Mutating a nanobody against a Nocardia YbaB/EbfC family protein

The target is a YbaB/EbfC family nucleoid-associated protein from Nocardia, possibly a single domain of it: MVITGEPARTDEMLLEQVDTLLMAFGVRRERMRELLDDLDRLRVEAVSDDGLVRVVVDADGAVVRTEVGAAALTGPSEALGAAFTEAAREAAAAARGRCAELLALLGSHVPVAGAEAALR

The starting nanobody, numbered sequentially rather than by an antibody scheme, is: QVQLQESGGGLVQPGGSLRLSCAASGSTFYIFRMGWYRQAPGKQRELVAAIKNNGTTKYADSVKGRFTISRDNAKNTVYLQMNSLKPEDTAVYYCTARDFLYPSDYWGQGTQVTVSS

Predicted starting complex, target first:
């Protein structure tokens, strides 16, 4: 196809803009995939201050592991329950912080200008 | 066993800054909390700052806004950045570590910080 000039675009110019847009989408998709992988692997721990309970949560704050120190098994059950609650709440709060950090990195480096340039 | 090695103390004028370091070695896998206590002459030892493995921090009210505790990527070294130092900050600063599997506190030998004109 021979491209002839128009006031708006030529066929060759349009194809170049489409190619630029597809490359920009490819970069954005790869960055999103990396983010999702980081979130899927995210594990955040907390140990109660008395050292009786360790809790590990995932990115959603869901508990994926609990460890109880031997000393906890000889103490009152109320202290164990309080230690678990403390550790679980702390781990979930820390996980929210880690998620916020990861999302902030995505937001600060997402190049929207490249996609807009392709559409111009 | 865990060994704690402190460094970074010294003499500084009021308003100055110092950065303390503490490196943990030995059986450190289960250390979940590291921090700093200080003891001024004639006073009881008091908590200054602590940091857990997950980054959670705790500070004494007297140092909030002036001191910052942090840890490096290896998770075996903690730092205490002390800014806007005052004569009342003069003390021996001790690094501490707390173990999960065997709840006990480990203590360093201490490093002197002196703030005077």
């Amino acid at each position: 196809m021979v491209i002839t000039g128009e006031p708006a675009r030529t066929d060759e110019m349009l194809l170049e803009q489409v190619d630029t847009l597809l490359m920009a989408f490819g970069v954005r998709r790869e960055r999103m995939r990396e983010l999702l992988d980081d979130l899927d692997r995210l594990r955040v721990e907390a140990v109660s201050d008395d050292g009786l309970v360790r809790v590990v949560v995932d990115a959603d704050g869901a508990v994926v592991r609990t460890e109880v120190g031997a000393a906890a098994l000889t103490g009152p059950s109320e202290a164990l329950g309080a230690a678990f609650t403390e550790a679980a709440r702390e781990a979930a709060a820390a996980a929210r912080g880690r998620c916020a950090e990861l999302l902030a990195l995505l937001g600060s480096h997402v190049p929207v200008a490249g996609a807009e340039a392709a559409l111009r | 066993q865990v060994q704690l090695q402190e460094s970074g103390g010294g003499l500084v004028q009021p308003g100055g800054s110092l950065r303390l370091s503490c490196a943990a070695s030995g059986s450190t896998f289960y250390i979940f909390r590291m921090g700093w206590y200080r003891q001024a002459p004639g006073k009881q030892r008091e908590l200054v700052a602590a940091i857990k493995n997950n980054g959670t921090t705790k500070y004494a009210d007297s140092v909030k806004g002036r001191f910052t505790i942090s840890r490096d990527n290896a998770k075996n070294t903690v730092y205490l950045q002390m800014n806007s130092l005052k004569p009342e900050d003069t003390a021996v600063y001790y690094c501490t570590a707390r173990d999960f599997l065997y709840p006990s506190d480990y203590w360093g030998q201490g490093t002197q910080v002196t703030v005077s004109s």

All structures and binding effects here are computed predictions, not experimental findings.

Trial 1 combines Lys52Asn, Thr56Ser and Arg98Asn. In the binder's CDR2, Lys52 hydrogen-bonds to the backbone of target Val47 and forms salt bridges with target Asp49 and Glu90, while Thr56 packs against and hydrogen-bonds to that same glutamate. Arg98, in CDR3, hydrogen-bonds to the target's Asp49 backbone. When introduced into this binder, the mutations impair predicted binding. No reliable pose emerges, possibly because two positive charges are removed from an acidic site.

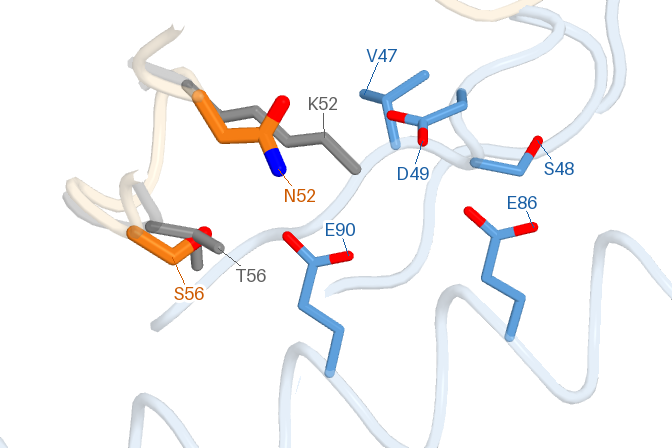
Lys52Asn and Thr56Ser overlaid on the earlier pose near target Val47, Asp49 and Glu90, with old side chains gray, new ones orange and target residues blue. Throughout, dashed lines are the polar contacts of just the one model drawn; a bond that most other predictions lack is treated as absent in the text.

Trial 2 makes Lys52Asp, Thr56Val and Pro103Lys. The first two positions face target Glu90, and CDR3's Pro103 grazes target Asp50 and Gly51. The binder is now predicted to bind less readily. Its placement is uncertain, but Asp52 would set a negative charge among carboxylates, and valine lacks threonine's hydroxyl.

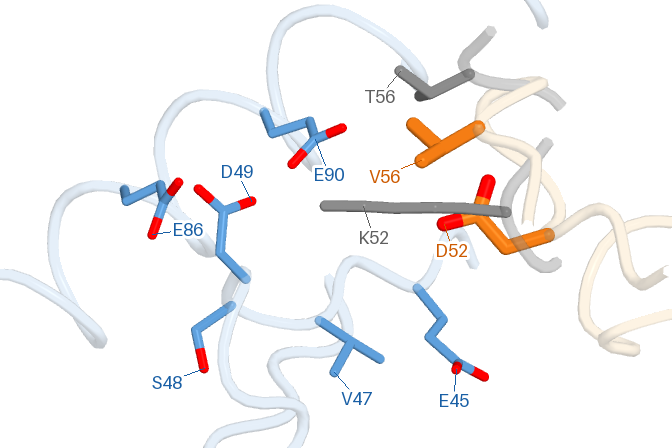
Lys52Asp and Thr56Val near target Asp49, Glu86 and Glu90.

Trial 3 tests Thr56Asn alone, replacing the hydroxyl that bonds to target Glu90. The predicted verdict is reduced binding. No dependable pose results. Asparagine can also donate hydrogen bonds, so polarity alone seems insufficient here.

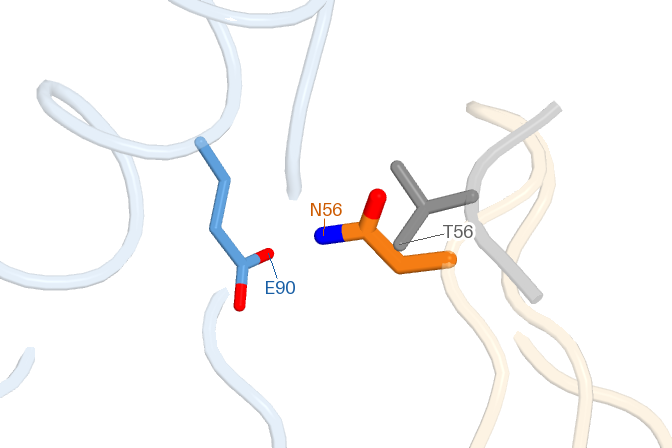
Thr56Asn beside target Glu90.

Trial 4 combines Phe32Tyr, Lys52Arg and Phe100Val. Phe32, in CDR1, lies against target Val47 and Gly51, and Lys52 bridges two acids. Phe100, in CDR3, covers target Val47, Gly51, Val53, Arg54 and Glu67. Predicted binding deteriorates versus the running best, still the starting design. The pose is unresolved. Arginine preserves the charge, so altered shape at any of the three positions may be responsible.

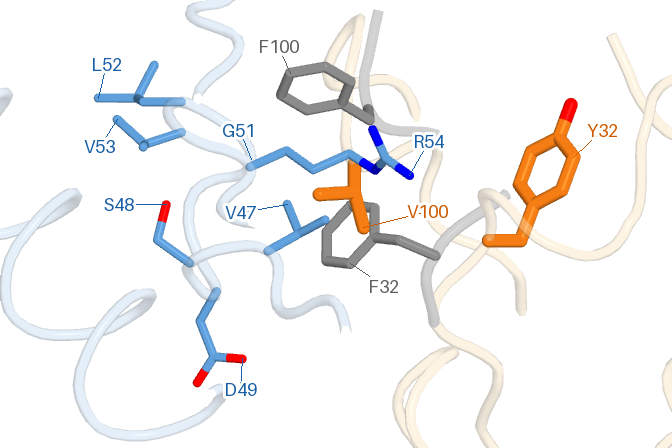
Phe100Val and Phe32Tyr overlaid on the earlier pose near target Val47, Gly51, Val53 and Arg54.

Trial 5 joins Lys52Arg with Asn54Arg and Phe100Thr, again altering the bridging lysine and the CDR3 ring. Asn54, in CDR2, hydrogen-bonds to target Glu90 and the Glu45 backbone and packs against target Glu45 and Ala94. Introduced together, the mutations impair predicted binding. The model cannot place this variant reliably, and added positive charge apparently does not offset the changes in shape.

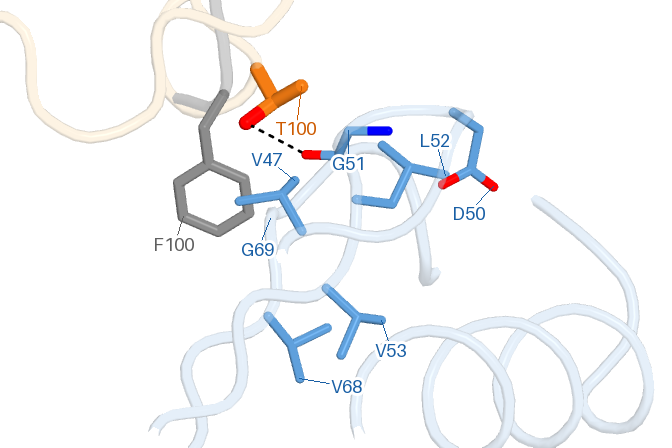
Phe100Thr near target Val47, Gly51, Leu52 and Val53.

Trial 6 isolates Thr56Ser, keeping the hydroxyl that meets target Glu90 but removing a methyl group. The binder is expected to bind less readily. No trustworthy pose is found; threonine's methyl may supply packing or orient the hydroxyl.

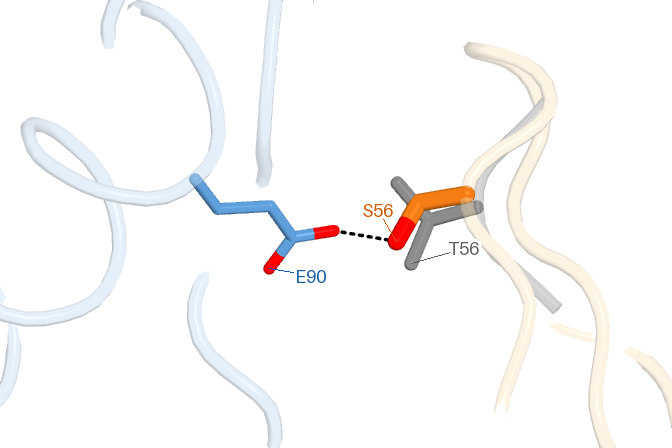
Thr56Ser beside target Glu90.

Trial 7 makes Phe32Leu, replacing the ring that rests on target Val47 and Gly51. The computed verdict is reduced binding. The pose is again uncertain. Leucine is also hydrophobic, which suggests that a flat ring better suits the surface exposed by a glycine.

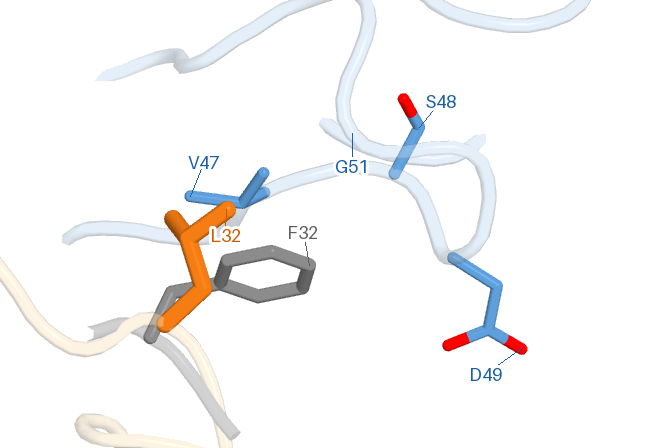
Phe32Leu overlaid on the earlier pose near target Val47 and Gly51.

Trial 8 pairs Asn54Thr with Thr56Lys, changing two residues that hydrogen-bond to target Glu90. Predicted binding improves over the running best, and both mutations are carried forward. Thr54 keeps that bond and packs against target Ala46 and Glu90, while Lys56 forms a salt bridge with target Asp49. Binder Arg33 replaces Arg98 on the target's Asp49 backbone, and binder Asn53 bonds to the target's Glu45 backbone. Lysine plausibly offers reach and charge that serine, asparagine and valine lack, though neither mutation is tested alone.

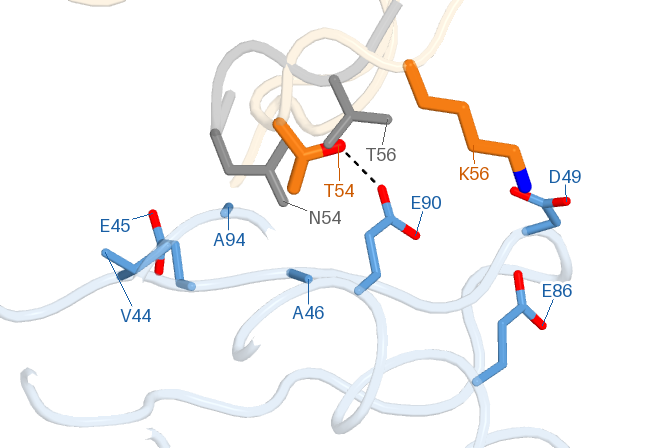
Asn54Thr and Thr56Lys near target Ala46, Asp49 and Glu90.

Trial 9 combines Tyr30Val, Asn53Asp and Phe100Val. Tyr30, in CDR1, packs against target Arg54, Asn53 bonds to the target's Glu45 backbone, and Phe100 covers the patch around target Val53. In this binder, the mutations severely impair predicted binding. No credible pose remains. Two rings are lost, and Asp53 may be repelled by target Glu45.

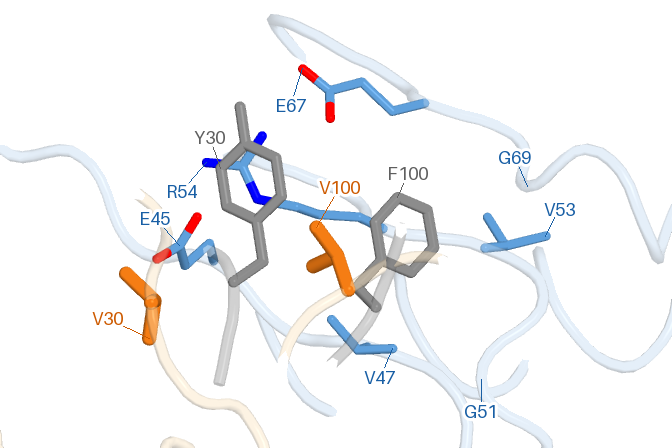
Phe100Val and Tyr30Val overlaid on the earlier pose near target Val47, Val53 and Arg54.

Trial 10 makes Tyr30Trp, Phe32Leu and Phe100Ile, changing three rings that between them cover target Val47, Gly51 and Arg54. The binder is now predicted to bind far less readily. It has no settled pose, and a larger ring at 30 apparently cannot compensate for aliphatic side chains at 32 and 100.

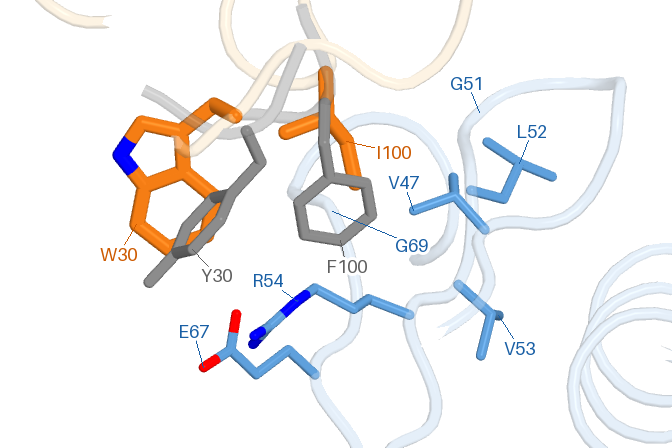
Phe100Ile and Tyr30Trp overlaid on the earlier pose near target Val47, Arg54 and Glu67.

Trial 11 combines Tyr30Asn, Arg33Gln and Thr54Tyr. The old residues respectively touch target Arg54, bond to the target's Asp49 backbone, and sit against target Ala46 and Glu90. The predicted verdict is greatly reduced binding. Without a reliable pose the cause is unclear, but glutamine removes a charge near an acid, and tyrosine may crowd threonine's site.

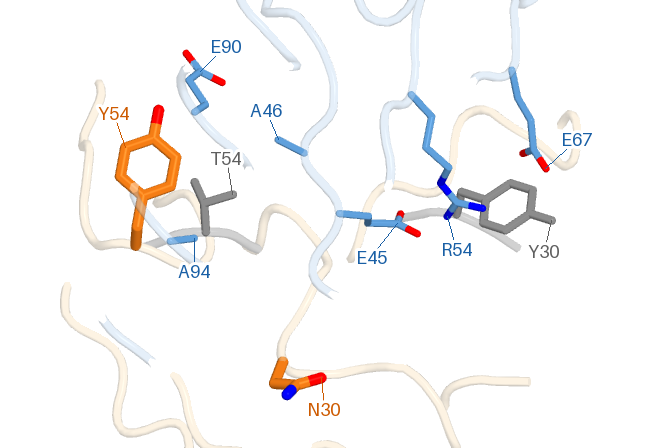
Thr54Tyr and Tyr30Asn near target Ala46, Arg54 and Glu90.

Trial 12 makes Phe29Ser at a CDR1 position with no lasting target contact. Modelled binding improves over the running best, and the mutation is kept. Ser29 only brushes target Glu45, so the contacts do not explain the gain.

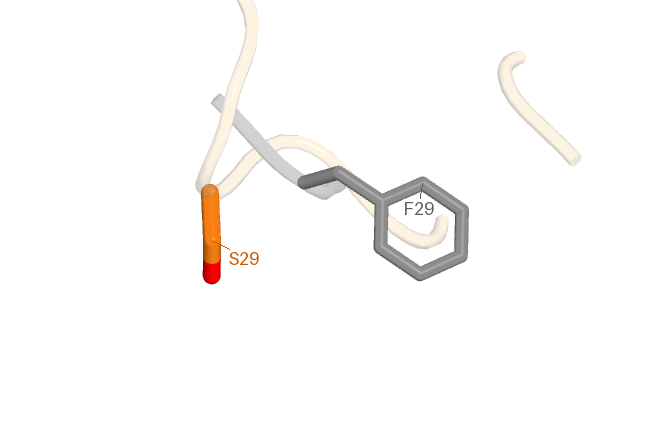
Phe29Ser with the two binders superimposed and no target residue near enough to draw.

Trial 13 introduces Leu101Pro, Tyr102Thr and Pro103Gly, in a stretch of CDR3 that now makes no persistent target contact. When introduced into this binder, they improve predicted binding, and all are retained. Each lightly touches target Gly51 and Leu52. Binder Phe32 extends onto target Ser48 and Asp49, and binder Arg33 trades its backbone bond for a salt bridge with that aspartate. Binder Lys52 loses its own bridge to it, and binder Asn53 loses its backbone bond. Moving the proline and adding a glycine may let the loop settle differently.

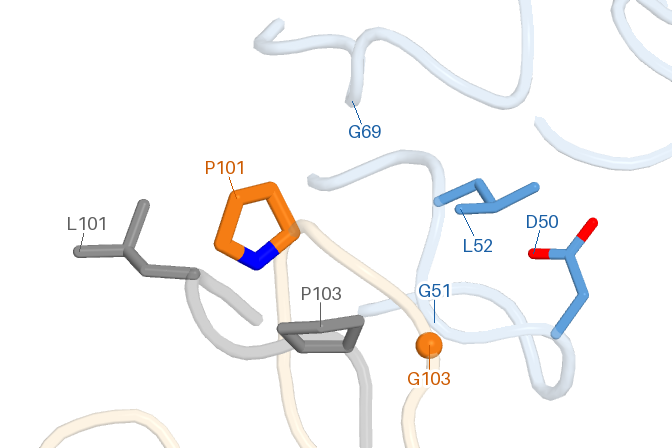
Leu101Pro and Pro103Gly near target Asp50, Gly51, Leu52 and Gly69.

Trial 14 makes Gly103Arg, where glycine skims the target loop from Asp50 to Leu52. The binder is predicted to bind about as before, so glycine stays. Arg103 hydrogen-bonds to the target's Asp50 backbone and packs against target Gly51 and Leu52. However, binder Phe32 loses its added packing and binder Arg33 its salt bridge, while binder Lys52 regains one. These changes may roughly cancel.

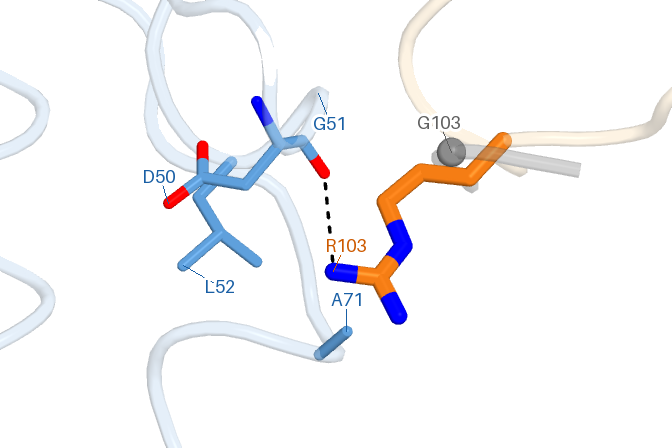
Gly103Arg near target Asp50, Gly51, Leu52 and Ala71.

Trial 15 repeats Gly103Arg beside that loop and adds Ser104Thr, at a position without steady target contact. The computed verdict is essentially unchanged binding, and neither is kept. Arg103 makes the same contacts, while Thr104 stays clear of the target and seems to add little.

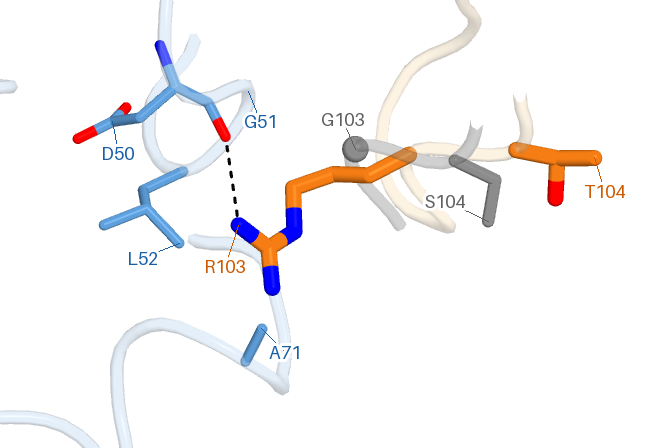
Gly103Arg and Ser104Thr near target Asp50, Gly51, Leu52 and Ala71.

Trial 16 combines Phe32Tyr, Lys56Ser and Arg98Asp. In the running best, Phe32 spans target Val47 to Asp49 and Gly51, Lys56 packs against target Glu90, and Arg98 has both a backbone bond and a salt bridge to target Asp49. Predicted binding deteriorates versus the running best. Tyr32 retains only target Val47, Ser56 scarcely reaches target Glu90, and Asp98 makes no lasting contact. Reduced packing and a reversed charge near an acidic loop may both contribute.

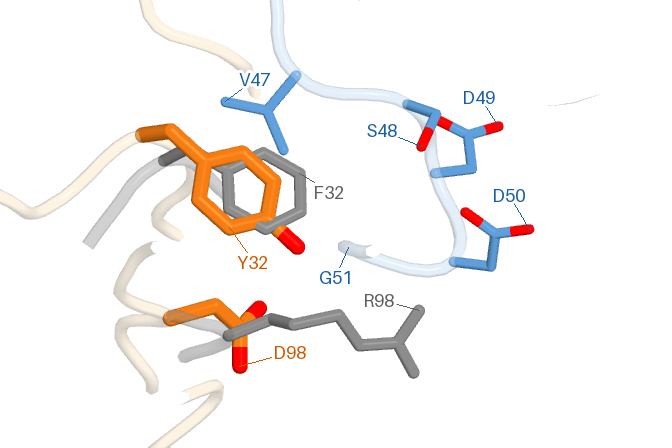
Phe32Tyr and Arg98Asp near target Val47, Asp49 and Asp50.

Trial 17 makes Phe32Tyr, Arg98Phe and Phe100Leu. The first two positions meet target Asp49, while Phe100 covers target Val47, Leu52, Val53, Arg54 and Glu67. Introduced together, they sharply impair predicted binding. No pose is dependable. Leucine may underfill the ring's site, but the three effects cannot be separated.

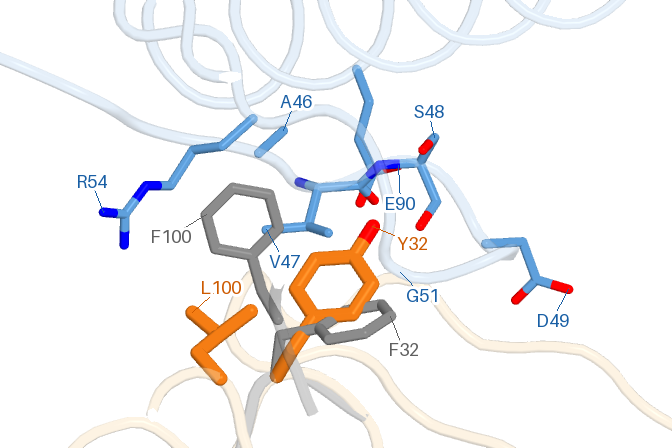
Phe100Leu and Phe32Tyr overlaid on the earlier pose near target Val47, Gly51 and Arg54.

Trial 18 combines Tyr30Asn, Arg98Asn and Gly103Arg. Tyr30 now lacks steady target contact, Arg98 engages target Asp49, and Gly103 grazes the adjoining loop residues. The binder is predicted to bind more readily, and all three are carried forward. Asn30 brushes target Arg54, and Asn98 has no lasting contact. Arg103 bonds to the target's Asp50 backbone and packs against target Gly51, Leu52 and now Ala71. Binder Arg33 and Lys52 both form salt bridges with target Asp49, perhaps making Arg98 dispensable. Since Gly103Arg alone changes little, the gain appears to need at least one companion mutation.

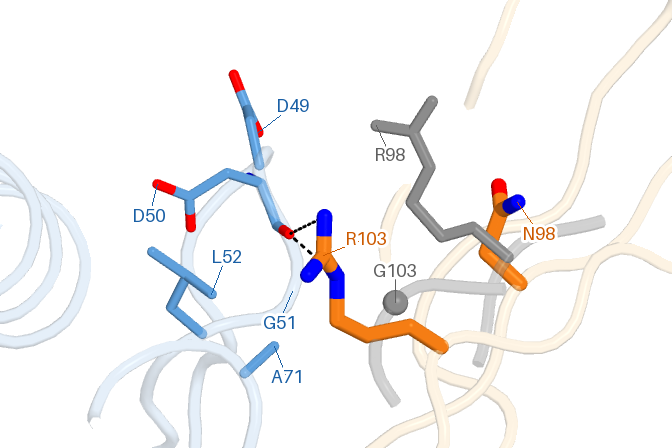
Gly103Arg and Arg98Asn near target Asp49, Asp50, Leu52 and Ala71.

Trial 19 isolates Phe100Val. The ring now covers target Val47, Gly51 to Arg54, Glu67 and Gly69. The predicted verdict is greatly reduced binding. Val100 reaches only target Val47, and binder Arg103 loses target Ala71. Valine seems too small to span the patch, consistent with the other replacements at 100.

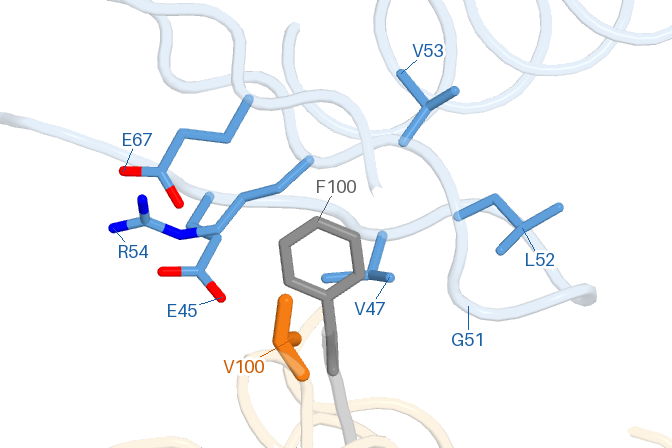
Phe100Val near target Val47, Leu52, Val53, Arg54 and Glu67.

The overall best comes from trial 18, with a confidently modelled interface and far better predicted binding than the start: QVQLQESGGGLVQPGGSLRLSCAASGSTSNIFRMGWYRQAPGKQRELVAAIKNTGKTKYADSVKGRFTISRDNAKNTVYLQMNSLKPEDTAVYYCTANDFPTRSDYWGQGTQVTVSS

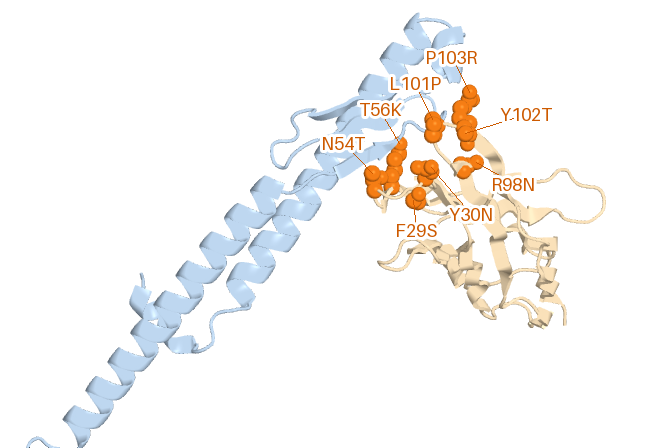
The final complex, with the target pale blue, the binder pale orange and side chains that differ from the start as orange spheres.

Against this target, the predictions favor aromatic packing alongside positive charge. Binder Phe100 spreads over the strands and loop around target Val47 and Val53, and binder Phe32 covers target Val47 and Gly51. Binder Arg33, Lys52 and Lys56 pair with target Asp49, with Lys52 also reaching the helical target residues Glu86 and Glu90. Small hydrogen-bonding residues suit binder positions 53 and 54, with asparagine at the target's Glu45 backbone and threonine against target Glu90. Binder Arg103 adds contact around target Leu52, though its predicted benefit depends on context.

The predictions most clearly disfavor valine at binder position 100, leucine at 32, and serine or asparagine at 56. Evidence from combined mutations also argues against other replacements of those two rings, replacing Lys52, bulky residues at 54, and acidic side chains facing the target's carboxylates.